# Shaping a Minibinder Against a Streptococcal Peroxiredoxin

The binder covers a surface of helices and adjoining loops on its target, an OsmC family peroxiredoxin from Streptococcus. Aromatic and aliphatic side chains lie there among polar groups and exposed backbone.

Target sequence: MYHHHIYGDRLFHTRSNGYGTSVELFGSTENGETPMSLMNIALASCVTMCVQSFWKHTFGDNQARIETSIDYEEGGFYLNVTLPALLTQHLENALRDFVAQKCRVKQLLAKDVTVVIDFHYHSKGA

Starting binder, 72 residues: SEEEMMRVAAAAARRVNRAMKENPGLTLEQAMKILDKIDKMIERAFSSGGDETEEEILEKAMARIEELIAQN

In silico complex, binder last:
């Protein structure tokens, strides 16, 4: 269960009251995070946490360092997830299935919203 | 079982990633080729319905990894 109170004190400005530090939102990224940029953060964070959970479940590692970048454009989210180790194809497929099953933020999106997730690993070449 | 296959695959990935850290001459491309070969070996072993146990498949996979590392 989630409960929040949102205070809007002027055009295109809000502050939250909930479970920690207030989140301030604006109408344009020139001023700070927006409702839409917060969607990027929510989705990318959820995917990252699912990958962290996969690492704990599969490797017993609760300190895996996972980095995710995300872009939103033209009705789609495009994520690049950088993994701390090279996986077999079977493990990568299992990871994709795990994320699809566990990421509740992704599951709340309308079916016609594209979400593409690419996995990479830390290597600067051969 | 799928869980058994996942455990063997995880062990194989851990060994190859460790080898990349320990052996500067083992390139990313070589490691990917090793993992591809091992992934196919593991999948066949669990899909064939053969007599081999998880432990036996793991031992074969590890031995094969060491052989492939030594060749490259």
């Amino acid at each position: 269960m989630y409960h929040h109170h949102i205070y809007g004190d002027r055009l295109f400005h809000t502050r939250s009251n909930g479970y920690g530090t207030s989140v301030e939102l604006f109408g344009s990224t020139e001023n700070g995070e927006t409702p839409m940029s917060l969607m990027n953060i929510a989705l990318a964070s959820c995917v990252t946490m699912c990958v962290q959970s996969f690492w704990k479940h599969t490797f017993g590692d609760n300190q895996a360092r996972i980095e995710t970048s995300i872009d939103y454009e033209e009705g789609g989210f495009y994520l690049n997830v950088t993994l701390p180790a090279l996986l077999t194809q079977h493990l990568e497929n299992a990871l994709r299935d795990f994320v699809a099953q566990k990421c509740r933020v992704k599951q709340l999106l309308a079916k016609d919203v594209t979400v593409v997730i690419d996995f990479h690993y830390h290597s600067k070449g051969a | 079982s799928e869980e058994e296959m996942m455990r063997v695959a995880a062990a194989a990935a851990r060994r190859v990633n460790r080898a990349m850290k320990e052996n500067p001459g083992l390139t990313l491309e070589q490691a990917m080729k090793i993992l591809d070969k091992i992934d196919k070996m593991i999948e066949r072993a669990f899909s064939s319905g053969g007599d081999e146990t998880e432990e036996e498949i793991l031992e074969k996979a590890m031995a094969r990894i060491e052989e492939l590392i030594a060749q490259n």

Structures and outcomes alike are computed rather than measured, with each effect drawn from a comparison of predicted interfaces.

Initially, the binder's first helix runs past target His90, Leu91 and Phe59 toward Ala85 and Leu86, while its second meets target Leu86, Thr88, His90 and Tyr121. Each step edits the baseline, the best binder so far, and only improvements are carried forward.

## 1. N17W

With N17W, the binder is predicted to bind worse. In the first helix, Asn17 rests against target Ala85 and Leu86 and hydrogen-bonds to the Leu86 backbone. With tryptophan, no reliable complex emerges, perhaps because the bulky ring cannot reproduce the small amide's fit.

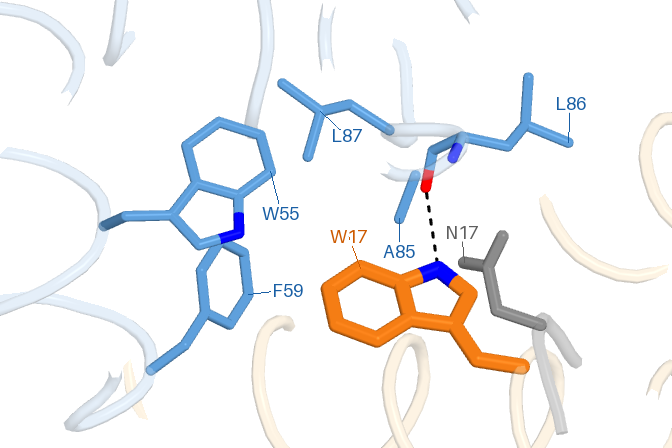
N17W beside target Trp55, Phe59 and Ala85 to Leu87, with the old side chain gray, the new one orange and target residues blue. The close-ups each come from a single predicted structure, whose polar contacts are dashed; the text follows the consensus of the predictions, so the two can differ.

## 2. M20Y

All told, the M20Y variant is expected to bind more strongly, and it becomes the baseline. Met20, late in the first helix, touches target Leu86. Tyrosine keeps that contact and also lies against target Lys124, which now hydrogen-bonds with the binder's backbone at Tyr20, Asn23 and Leu26. This anchorage seems to outweigh lost contacts with target Phe54 and Tyr121.

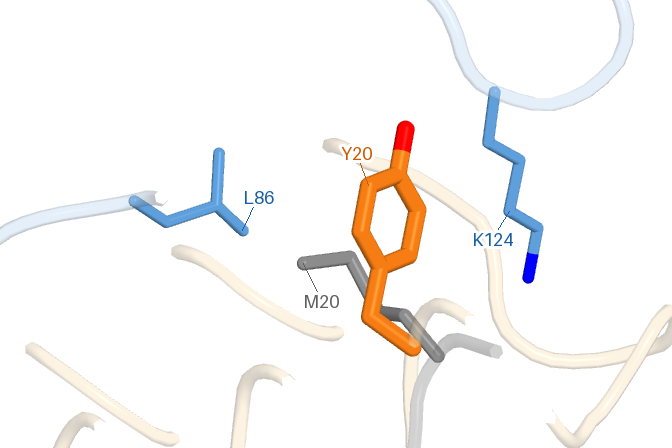
M20Y with target Leu86 and Lys124.

## 3. A31W

According to the prediction, A31W binds far worse than the baseline. Alanine and tryptophan alike only graze target Leu86 from the second helix, but binder Tyr20 loses its backbone hydrogen bond to target Lys124. The added bulk may disturb that neighboring anchor.

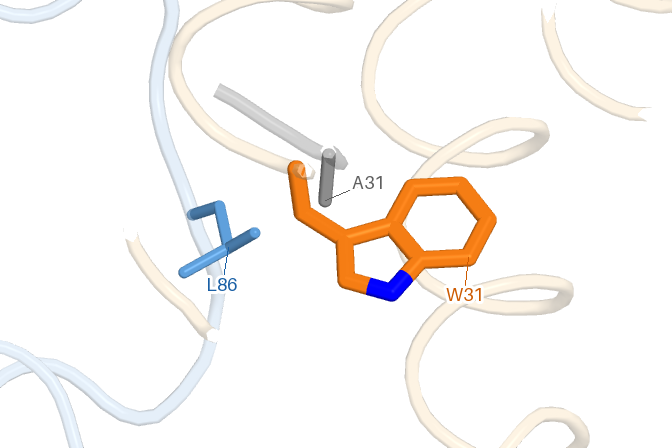
A31W with target Leu86.

## 4. Y20I

As for Y20I, the modelled binder ends up binding worse. Isoleucine retains target Leu86, but the contacts from binder positions 20, 23 and 26 to target Lys124 disappear. Rearranged contacts at target His90 and a new one at Ser123 do not compensate, suggesting that position 20 needs more than hydrophobicity.

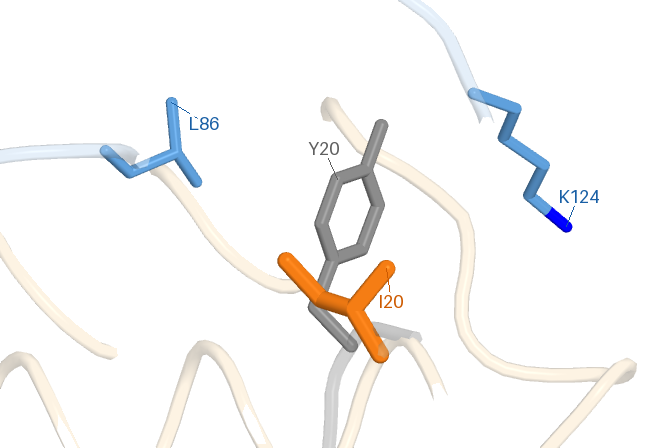
Y20I with target Leu86 and Lys124.

## 5. A9K, R14Q and L35F

Taken together, A9K, R14Q and L35F greatly weaken predicted binding. In the first helix, Lys9 trades alanine's contact with target Leu91 for packing and a hydrogen bond at His90, while Gln14 stays against target Phe59 and bonds to its backbone. In the second, Phe35 meets target Leu86 and Thr88 as leucine does. These contacts do not explain the loss, and no single edit can be blamed.

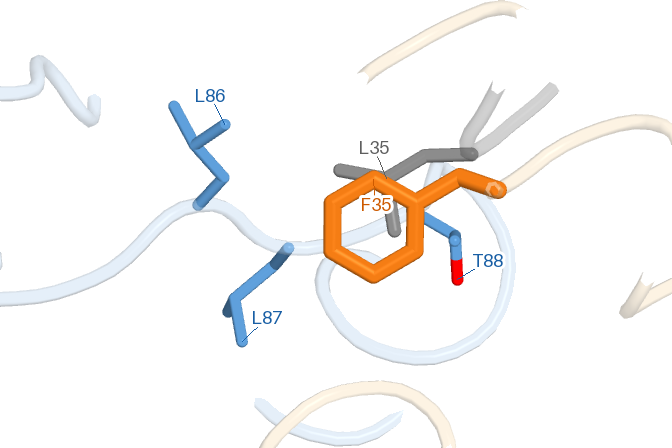
L35F with target Leu86, Leu87 and Thr88.

## 6. R14W

The prediction has R14W binding worse than the baseline. Arg14 lies against target Phe59, whereas tryptophan finds no lasting contact. A rigid indole probably cannot settle where arginine's flexible chain does.

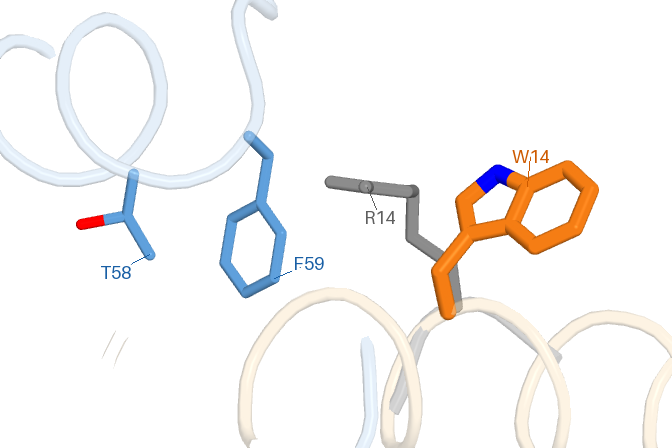
R14W with target Thr58 and Phe59.

## 7. M32N, L35F and D39A

With M32N, L35F and D39A, computed binding ends up far worse. Along the baseline's second helix, Met32 and Leu35 cover target Leu86, and Asp39 hydrogen-bonds to target Thr88 and the His90 backbone. The variant cannot be placed with confidence. Altering both nonpolar and polar contacts may be responsible, but the edits' effects cannot be separated.

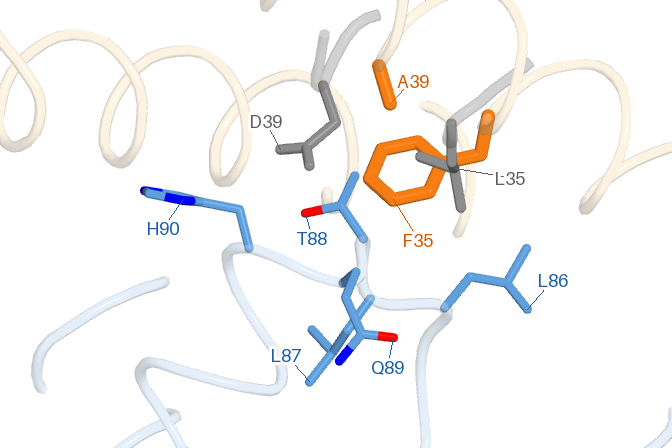
L35F and D39A with target Leu86 to His90.

## 8. L26R

Overall, the L26R variant is predicted to bind more weakly. This binder loop position hydrogen-bonds to target Lys124 through its backbone both before and after, so the contacts leave the result unexplained. Repulsion between arginine and that lysine is one possibility.

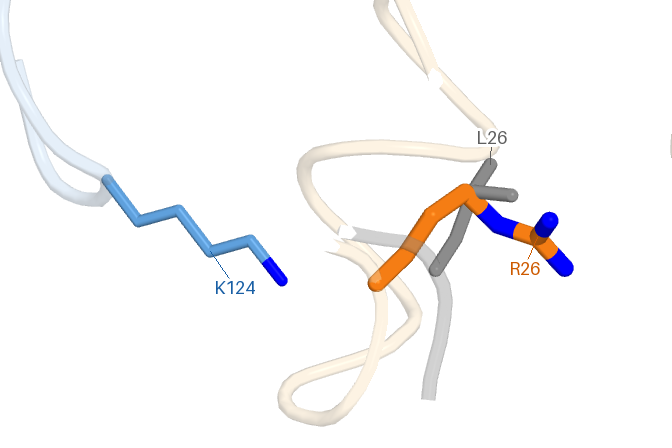
L26R with target Lys124.

## 9. A13V

According to the prediction, A13V binds better than the baseline, and it is kept. From the first helix, Ala13 scarcely reaches target Phe59, Leu86 and Leu91. Valine nestles against Phe59 and Leu91, apparently filling a hydrophobic gap well enough to offset the lost hydrogen bond between binder Asp39 and target Thr88.

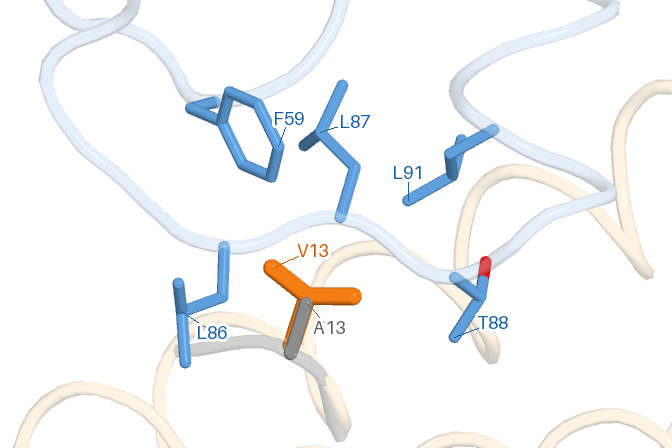
A13V with target Phe59, Leu86 to Thr88, and Leu91.

## 10. Y20R

As for Y20R, the binder is expected to bind far worse. Arginine gives up tyrosine's contacts with target Leu86 and Lys124 for a hydrogen bond to the target His122 backbone. Binder Asn23 and Leu26 again release Lys124, suggesting that the aromatic ring helps hold it in place.

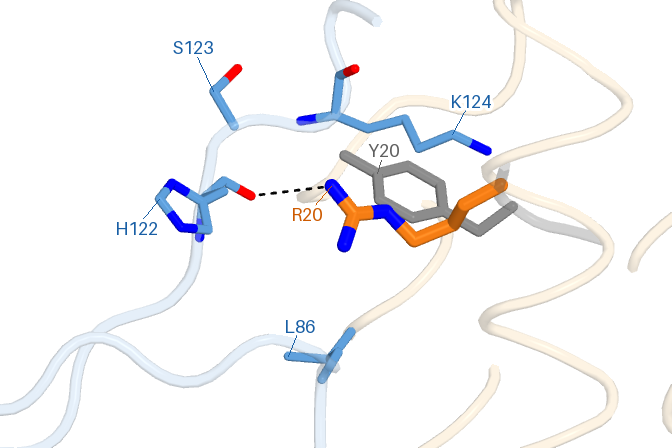
Y20R with target Leu86 and His122 to Lys124.

## 11. R14Y, A31P and L35Y

All told, R14Y, A31P and L35Y give much weaker modelled binding. In the baseline, Arg14 meets target Phe59, Ala31 skims target Leu86, and Leu35 touches target Leu86 and Thr88. The variant has no dependable bound arrangement. Proline may distort the second helix, although either tyrosine could also contribute.

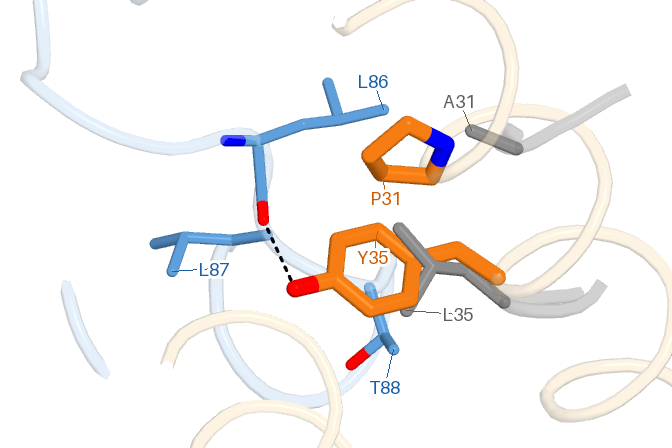
L35Y and A31P with target Leu86, Leu87 and Thr88.

## 12. E43K

The E43K variant is computed to bind better than the baseline and replaces it. Glu43, in the second helix, has no consistent partner on the target, whereas lysine lies against target His90. Its longer chain plausibly supplies the reach, and the reversed charge may also matter.

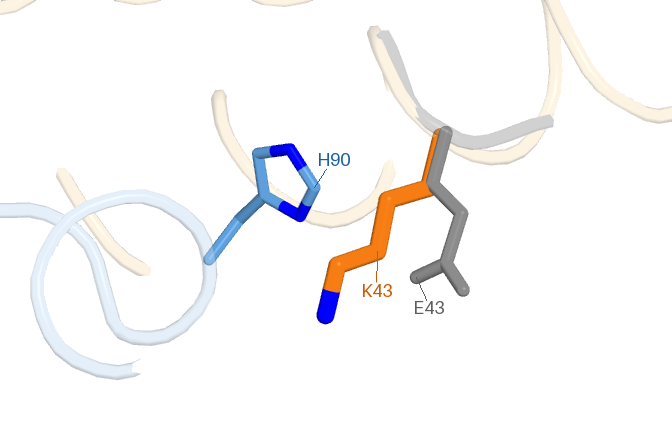
E43K with target His90.

## 13. D39E

With D39E, predicted binding ends up worse. In this baseline, Asp39 simply rests on target Thr88. Glutamate keeps that contact, adds target His90 and hydrogen-bonds to its backbone. These gains do not account for the decline, though the longer side chain may be costlier to immobilize.

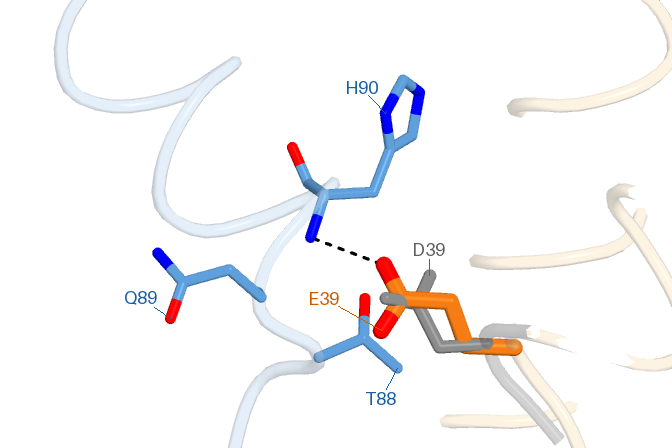
D39E with target Thr88, Gln89 and His90.

## 14. L35Y

The L35Y variant is expected to bind far more weakly. Leu35 fits against target Leu86 and Thr88, and tyrosine alone is enough to leave the binder's placement uncertain. Both variants containing Phe35 also fare badly, consistent with a site too tight for aromatic rings, though those carry other edits.

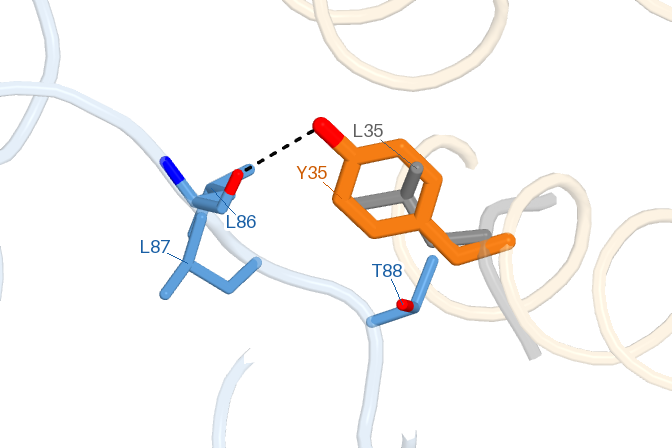
L35Y with target Leu86, Leu87 and Thr88.

## 15. A10D

By the prediction, A10D binds far worse than the baseline. Ala10, in the first helix, sits against target Thr58 and Phe59. Aspartate keeps only Phe59, and binder Val13 loses its contact with that ring. A carboxylate is probably hard to bury in this close, largely nonpolar space.

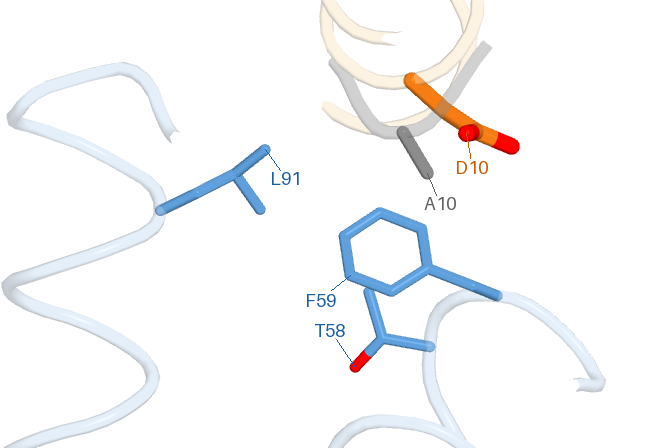
A10D with target Thr58, Phe59 and Leu91.

## 16. N17Y

As for N17Y, modelled binding is far worse. Asn17 fits against target Ala85 and Leu86 and bonds to the latter's backbone, whereas tyrosine yields no convincing complex. As with tryptophan, a large ring seems a poor substitute for the amide.

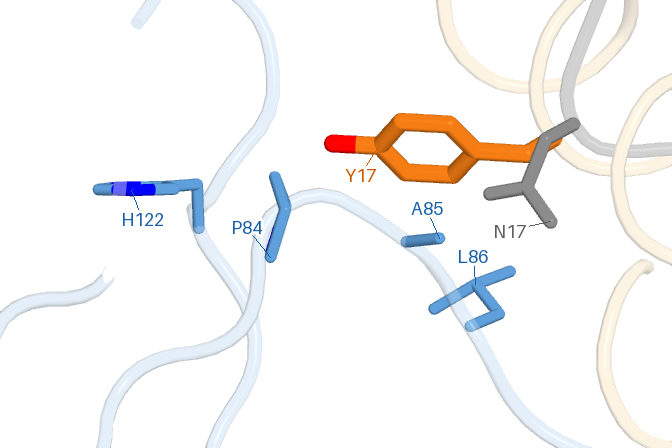
N17Y with target Pro84, Ala85, Leu86 and His122.

## 17. A9L, R14I and L28Q

Together, A9L, R14I and L28Q strengthen predicted binding, and all are kept. Leu9 extends alanine's contact with target Leu91 to His90, which binder Met5 now also touches. Ile14 stays against target Phe59 but lacks the hydrogen bond to its backbone that Arg14 makes in this baseline. Gln28, in the second helix, touches target Leu86 as leucine does. Better nonpolar packing is a plausible cause, but no edit can be credited alone.

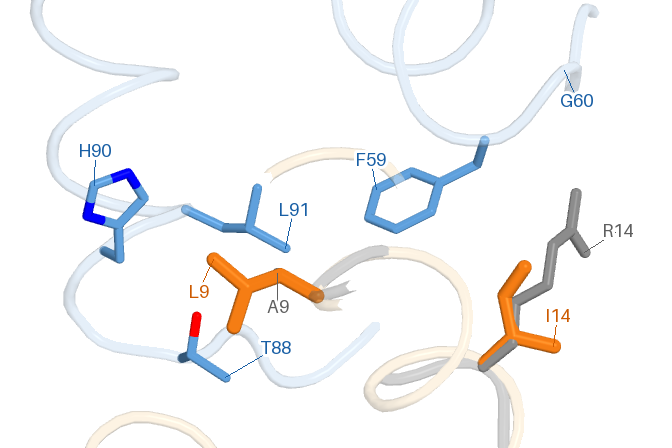
A9L and R14I with target Phe59, Gly60, Thr88, His90 and Leu91.

## What the target asks of a binder

The best design carries A9L, A13V, R14I, M20Y, L28Q and E43K. It is predicted to bind far better than the start, with a confidently modelled interface.

Final binder: SEEEMMRVLAAAVIRVNRAYKENPGLTQEQAMKILDKIDKMIKRAFSSGGDETEEEILEKAMARIEELIAQN

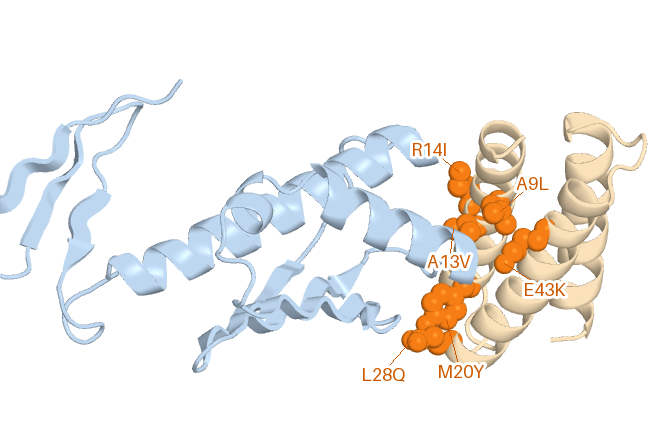
The final complex, with the target pale blue, the binder pale orange and side chains that differ from the start as orange spheres.

The predictions favor an aliphatic face on the first helix, with Leu9, Ala10, Val13 and Ile14 covering the patch around target Phe59 and Leu91. Farther along, they favor the small amide of Asn17 at the target Leu86 backbone, and the ring of Tyr20 against target Lys124, which the binder's loop also holds. On the second helix, they prefer leucine at 35 and the short aspartate at 39 beside target Thr88, with lysine at 43 reaching target His90.

They disfavor large aromatics at binder positions 14, 17, 31 and 35, aspartate at 10, arginine at 26, and isoleucine or arginine at 20. Modest nonpolar growth into available space appears to suit this target, provided the anchors at its Leu86 backbone and Lys124 stay intact.